Tuning a minibinder against elongation factor Tu

A tryptophan, set in a strand between a pair of glycines and a serine, is the landmark of this site on elongation factor Tu from Neisseria elongata. A 93-residue helical minibinder was modified against it, each round starting from the best design so far, called the reference. All structures and binding outcomes were computed, and none was tested experimentally.

Target sequence: MQCHIVWDKTWFAGKGRPCPNPVACTLYTQLHLPDGGWSVVPEFSDTPPALPSGESMAEKVYFLVESVPHELLQPGFAFNFMSGGHTVGRCTVIAPSHSG

Starting binder: GKKKILKLLKEVVKVYKKNPKDYEKQIKILEKAAKETGKKEKYILNQIKMFKELVKYSKDEKKKKVQLGLIVVDLGDLAGDESYEKFFDYLIN

Structure prediction before any mutation:
């Protein structure tokens, strides 16, 4: 599954930082639910698609703990990108692109 | 409260730096901090449960460091101290 991220430009500007533009790296975030949370890992390609400023595409998204079924991250599922309890972006899970 | 959480976070950092693989002491301190959060206790205990699973079953040391760091950052934020993002950076770099 891939993940489209729209970064919170206001939050990053308040920190004096540009929005992230991750390339060839791994980030870590958490899926927050009322009864618990799960660590989520977006991985970024060295050749990410061209997107507007403040948007990114993770080529893979999965849970840190492998005992959780990865199918919980289904296309169309949306969640907040969290940094230490702060919402810094909005994630939407998408199916990988196919040709054919 | 918040002051107790911050004291426990200083303690877990000290324990980690003395022996990074003393998971039993790390977990014990984090569980005490989870109780001090009140409304967030179940959320933090679930994060600690995932850390325990990684300690028991994972051979990937980076995953253990990541999960520890995420718990510490969350607890720091709940207690009004955002500086623990620097500890997370220390753990993974």
């Amino acid at each position: 599954m891939q993940c489209h991220i729209v970064w919170d430009k206001t939050w990053f500007a308040g920190k004096g930082r540009p929005c992230p533009n991750p390339v060839a790296c791994t980030l870590y975030t958490q899926l927050h639910l009322p009864d618990g949370g799960w660590s989520v890992v977006p991985e970024f390609s060295d050749t990410p698609p061209a997107l507007p400023s403040g948007e990114s595409m993770a080529e893979k998204v999965y849970f840190l703990v492998e005992s959780v079924p990865h199918e919980l991250l289904q296309p169309g599922f949306a969640f907040n990108f969290m940094s230490g309890g702060h919402t810094v972006g909005r994630c939407t899970v998408i199916a990988p692109s196919h040709s054919g | 409260g918040k002051k107790k959480i911050l004291k426990l976070l200083k303690e877990v950092v000290k324990v980690y730096k003395k022996n990074p693989k003393d998971y039993e002491k790390q977990i014990k301190i984090l569980e005490k901090a989870a109780k001090e959060t009140g409304k967030k206790e179940k959320y933090i205990l679930n994060q600690i449960k995932m850390f325990k699973e990684l300690v028991k079953y994972s051979k990937d040391e980076k995953k253990k460091k990541v999960q520890l760091g995420l718990i510490v950052v969350d607890l720091g934020d709940l207690a009004g101290d955002e500086s623990y993002e620097k500890f997370f950076d220390y753990l993974i770099n």

Round 1 assessed Y43W/E82H, and the predicted verdict was inconsequential. On binder helix 3, Tyr43 had hydrogen-bonded to target Gln30 and His32, whereas tryptophan only rested against His32. On helix 5, histidine gave up Glu82's salt bridge to target Lys15. Those interactions seemed dispensable here, or were offset by binder Gln67 reaching target Leu64. The starting design remained the reference.

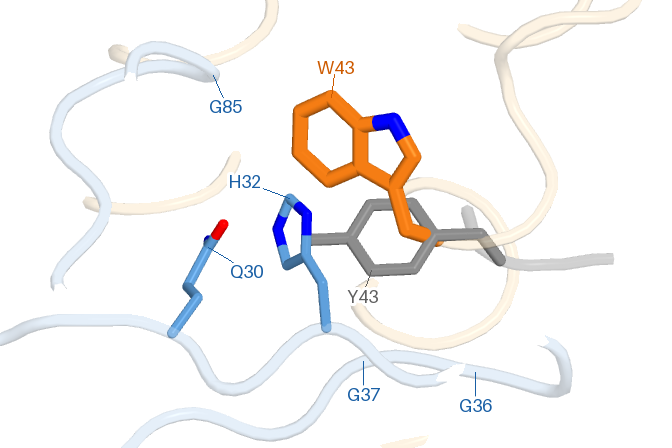
Y43W, with the old side chain in gray, the new in orange, and target residues including Gln30 and His32 in blue. Only one of the repeated predictions is pictured each time, with dashes for its possible hydrogen bonds; the text goes by what most predictions agree on, which may be fewer bonds.

In round 2, the D74S/E82D variant's computed affinity seemed about the same as the reference's. Ser74, on binder helix 4, preserved the hydrogen bond to target Gln30, and Asp82 still paired with target Lys15. Each smaller side chain apparently did its predecessor's job. Neither was carried forward.

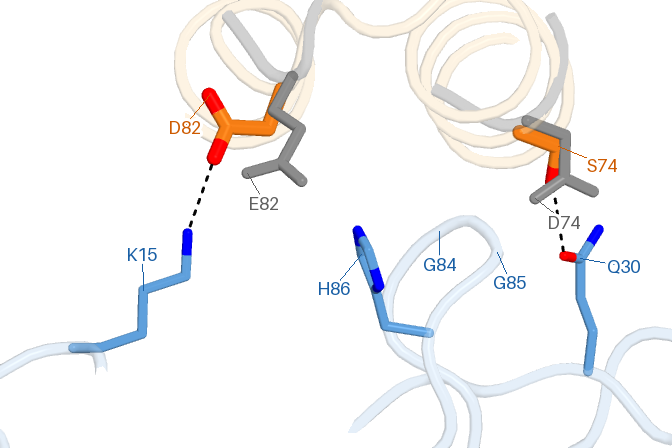
D74S/E82D beside target Lys15, Gln30 and His86.

With Q47R/F88Y introduced in round 3, predicted affinity fell. Binder Gln47 had hydrogen-bonded to target Gln30 and the Gly37 backbone, while binder Phe88 had leaned on target Tyr28. The variant could not be placed reliably on the target, so contacts could not explain the loss. It was discarded.

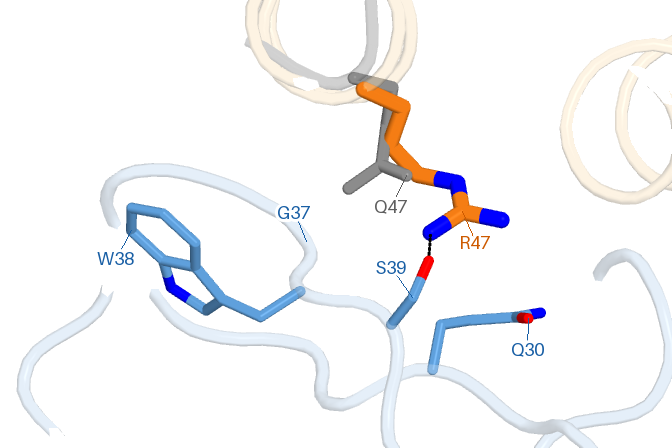
Q47R with target Gln30, Gly37, Trp38 and Ser39.

The likely effect of V73Q in round 4 was stronger predicted binding. Val73, on binder helix 4, had only grazed target Gly84. Glutamine settled against that glycine and hydrogen-bonded to target Ser83, suggesting that this spot rewarded a longer side chain with a polar tip. This variant became the reference.

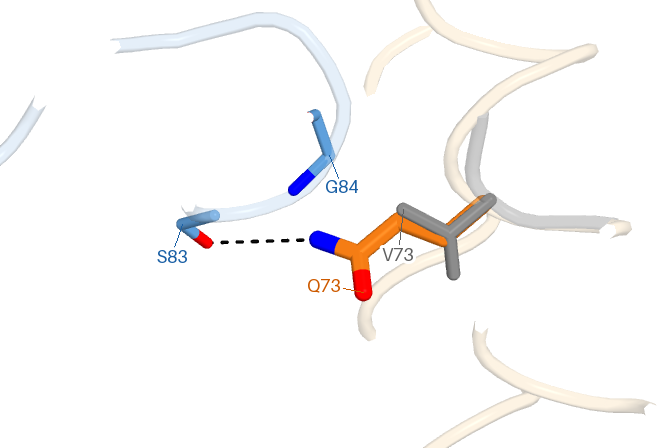
V73Q next to target Ser83 and Gly84.

For round 5's Q47S/E82D variant, the interface was modeled to bind better. Ser47 kept the hydrogen bond to target Gln30 but let go of Gly37. Asp82 kept a bond to target His86 but lacked the Lys15 salt bridge, and binder Tyr43 lost its bond to target Gln30. These losses did not explain the improvement. Both replacements were carried forward.

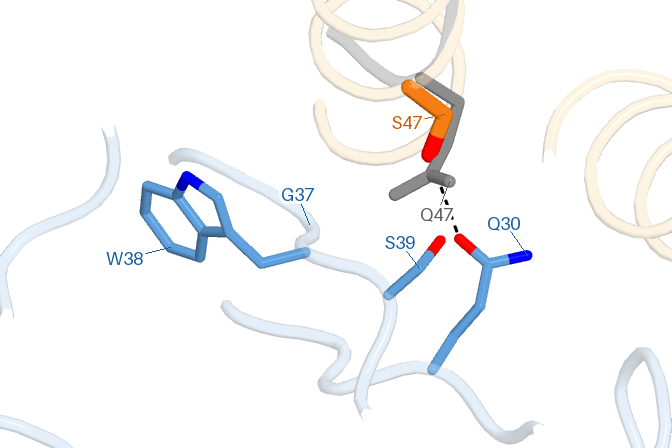
Q47S near target Gln30, Gly37 and Ser39.

Round 6 evaluated Y43L/F88H, with a computed verdict of detrimental. Leu43 still lay against target His32, but His88 failed to maintain phenylalanine's contact with target Tyr28, and binder Asp82 lost its bond to target His86. Losing the nonpolar ring beside Tyr28 was one plausible cause, though it was not isolated. The reference stood.

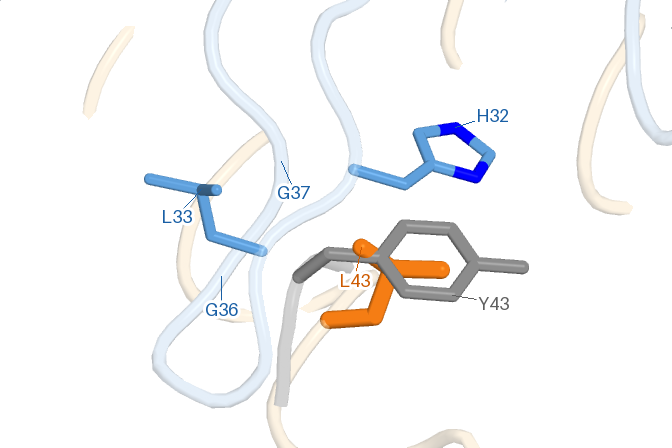
Y43L alongside target His32, Gly36 and Gly37.

In round 7, the K63Y variant's modeled affinity appeared lower than the reference's. Lys63, on binder helix 4, had rested on target Leu64. Tyrosine instead met target Tyr28 and hydrogen-bonded to its backbone, while binder Asn46, Val66 and Asp74 lost contact with target Gly36, Leu64 and Gly84, respectively. Accommodating the ring may have disturbed the wider fit, and lysine stayed.

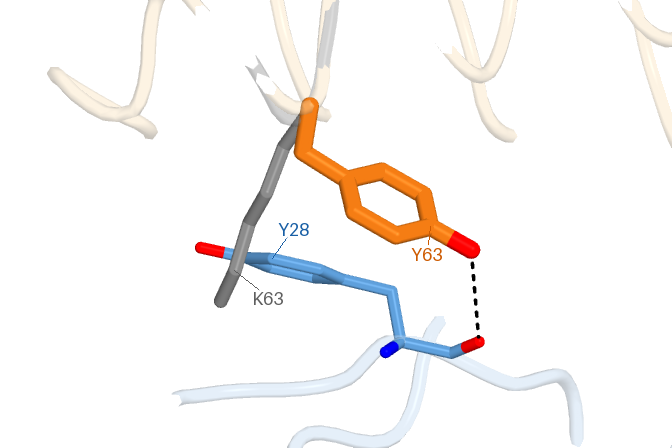
K63Y by target Tyr28, with the old binder laid onto the new pose.

With M50E/D74A introduced in round 8, predicted affinity rose sharply. Glu50, on binder helix 3, retained methionine's packing against target Trp38 and Val65 and added a hydrogen bond to the target's Ser39 backbone. Glutamate can do both because its carboxylate sits on a nonpolar stem. Ala74 surrendered bonds to target Gln30 and His32 but still touched Gly84, perhaps sparing the cost of stripping water from an aspartate. Their contributions could not be separated, and both entered the reference.

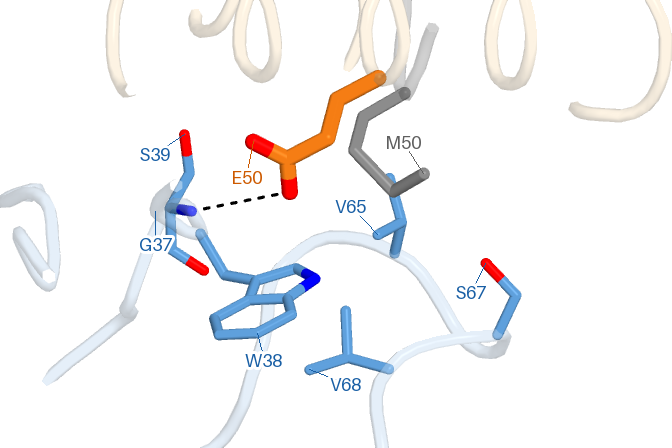
M50E among target Trp38, Ser39 and Val65.

The expected effect of E50Q/L54V in round 9 was weaker binding. Gln50 kept its packing and bonded to the backbones of target Gly37 and Ser39, while Val54 scarcely reached target Val65, which leucine had covered. Either the shorter reach at 54 or the missing charge at 50 could have been responsible. Neither replacement was kept.

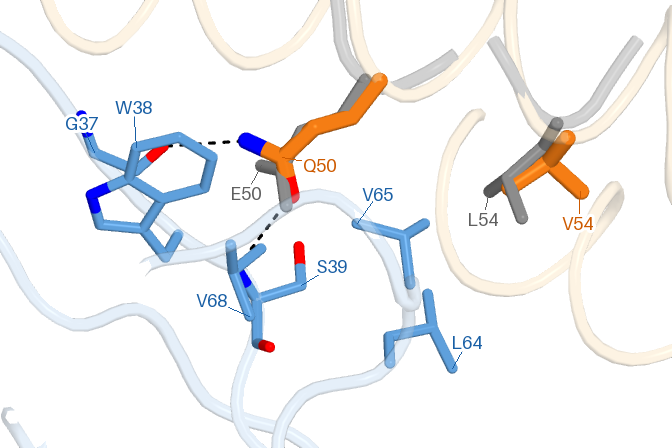
E50Q/L54V with target Gly37, Trp38, Ser39 and Val65.

For round 10's Q73N/E85K variant, the interface was predicted to bind far worse. Asparagine, one methylene shorter than glutamine, lost the bond to target Ser83, consistent with a need for reach at binder position 73. On helix 5, lysine abolished Glu85's salt bridge to target Arg17. Both losses plausibly mattered, and the reference was unchanged.

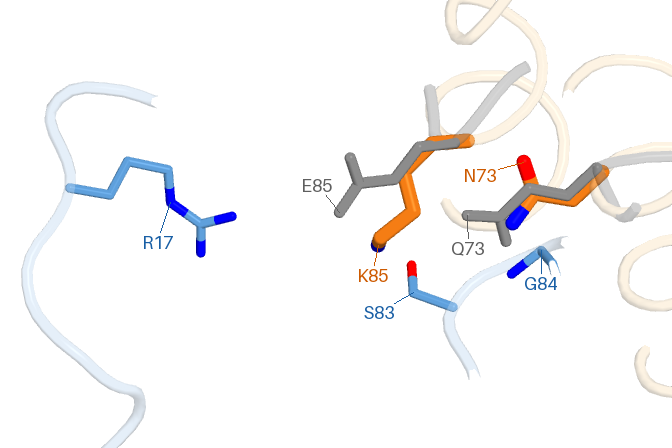
Q73N/E85K near target Arg17, Ser83 and Gly84.

Round 11 assessed Y43T/D82R, and the predicted verdict was strongly detrimental. Thr43 still touched target His32. Binder Asp82, however, had been paired with target Lys15 in the current reference, and arginine put a positive charge beside that lysine. Repulsion probably contributed, as may the lost bond between binder Gln73 and target Ser83. The pair was dropped.

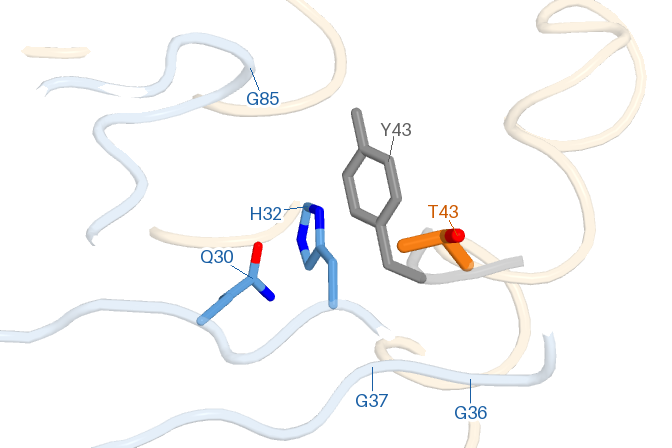
Y43T beside target Gln30, His32 and Gly36.

In round 12, the E50M/Q73V variant's computed affinity looked far lower than the reference's. Restoring these starting residues removed the hydrogen bonds to the target's Ser39 backbone and to Ser83, although methionine still lay against target Trp38 and Val65. Binder Glu85 also parted from target Arg17. The result agreed with round 4 without isolating Glu50's share, and the reference held.

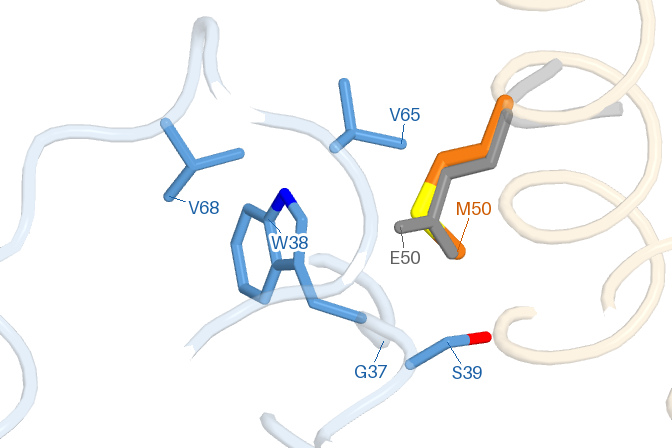
E50M alongside target Trp38, Ser39 and Val65.

With V66N introduced in round 13, modeled affinity fell steeply. On binder helix 4, valine and asparagine both contacted target Tyr28, so the contacts alone explained little, although binder Asp77 slipped off target His86. A polar amide was probably a poor substitute for a hydrocarbon beside an aromatic ring, since it sheds water at a cost. Valine was retained.

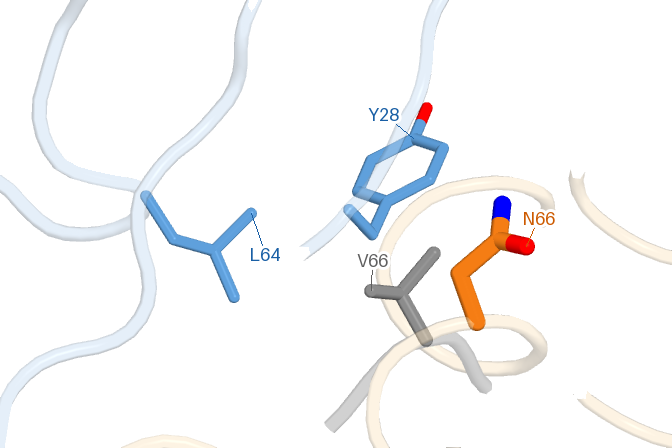
V66N with target Tyr28 and Leu64.

The likely effect of Y43R/E85Q in round 14 was weaker predicted binding. Arg43 touched and hydrogen-bonded to target His32, while Gln85 traded the salt bridge with target Arg17 for a bond to Ser83. The new bonds apparently did not repay the lost charge pair, though arginine may have carried its own penalty. The variant was set aside.

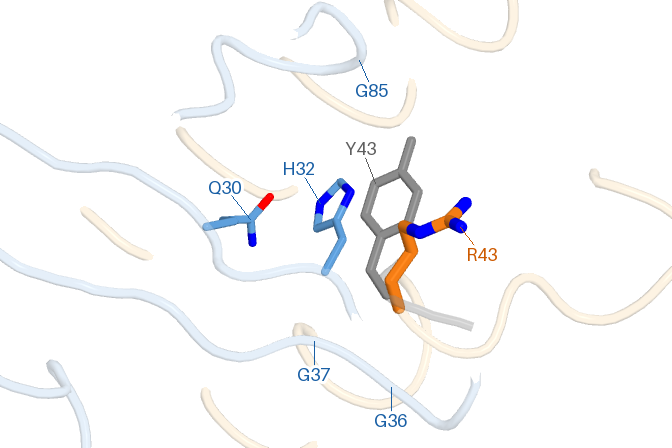
Y43R near target Gln30, His32 and Gly37.

For round 15's E50K/D77G variant, the interface was computed to bind much worse. Lys50 left target Trp38 and Ser39 and bonded to Ser67 instead. On binder helix 4, glycine removed Asp77's bond to the target's Gly85 backbone and most of its contact with His86. Glycine also tends to destabilize helices, so either replacement could have hurt. Neither was adopted.

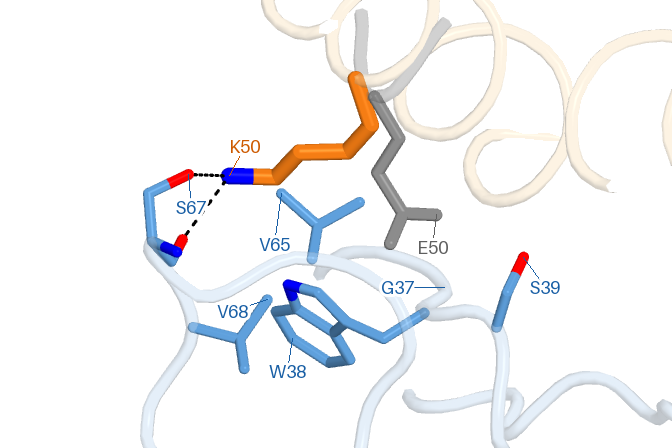
E50K among target Trp38, Ser39, Val65 and Ser67.

Round 16 evaluated N46H/A74S, and the modeled verdict was inconsequential. On binder helix 3, His46 exchanged asparagine's bond to the target's Gly37 backbone for contact with Trp38. Ser74 restored a bond to target Gln30. Gains and losses may have canceled, or both positions may have been tolerant. The reference stayed.

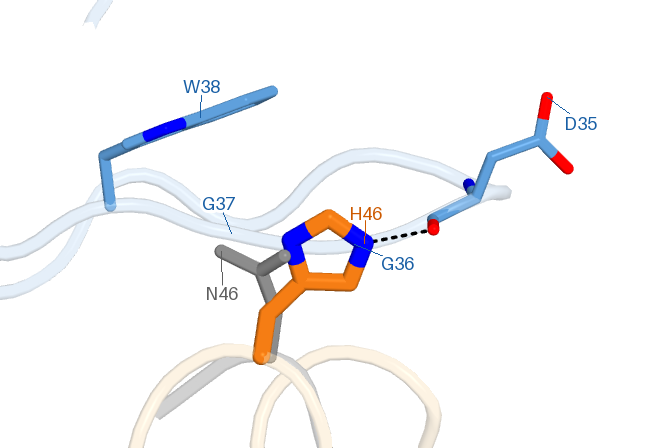
N46H next to target Gly36, Gly37 and Trp38.

In round 17, the Q67N/D82V variant's predicted affinity appeared much lower than the reference's. Asn67, on binder helix 4, kept the bond to target Ser39 but no longer reached Leu64, and Val82 could not pair with target Lys15. Because that salt bridge had vanished without net harm in rounds 1 and 5, the shortening at 67 may have mattered, although the surrounding sequence had since changed. The variant was rejected.

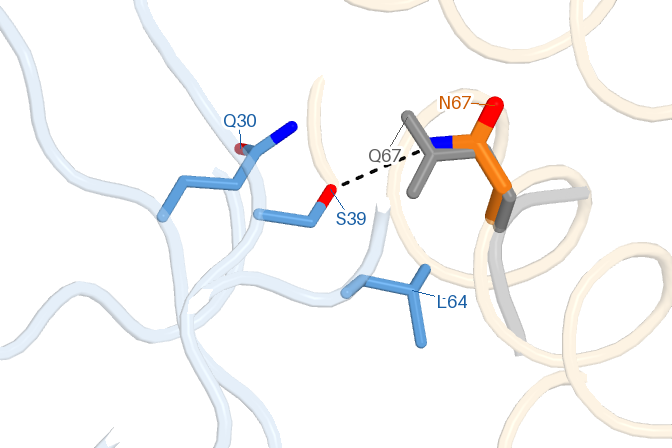
Q67N beside target Gln30, Ser39 and Leu64.

The best design overall was the one from round 8. It carried Q47S/M50E/V73Q/D74A/E82D and was predicted to bind far better than the start, with a confidently modeled interface.

Final binder: GKKKILKLLKEVVKVYKKNPKDYEKQIKILEKAAKETGKKEKYILNSIKEFKELVKYSKDEKKKKVQLGLIVQALGDLAGDDSYEKFFDYLIN

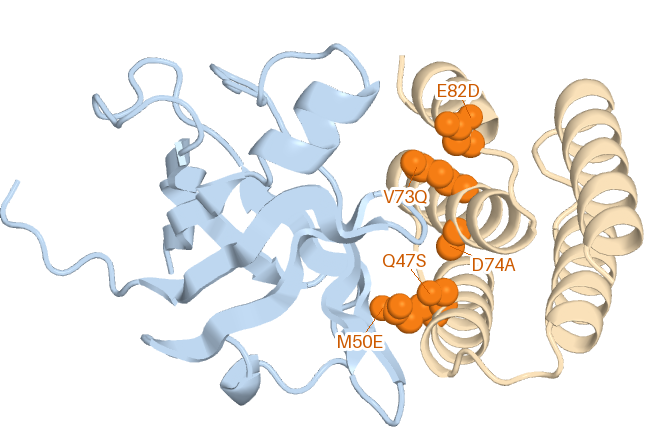
The whole final complex, with the target in pale blue, the binder in pale orange, and side chains that differ from the start as orange spheres.

On binder helix 3, the predictions favored glutamate at 50, lying against target Trp38 and Val65 while bonding to the Ser39 backbone, together with serine at 47 and leucine at 54. On helix 4, they favored a glutamine at 73 long enough to reach target Ser83, nonpolar valine at 66 beside target Tyr28, and lysine over tyrosine at 63. These helix 4 preferences were the clearest, because each was tested alone. Paired replacements further suggested a small residue at 74, glutamine at 67, aspartate at 77 and, on helix 5, phenylalanine at 88 and acids at 82 and 85 facing target Lys15 and Arg17.

The predictions disfavored positive charges opposite those basic target residues, an amide at binder position 66, and shortened side chains at 54, 67, 73 or 77. Extra hydrogen bonds were no guarantee, since several variants gained one and still lost predicted affinity.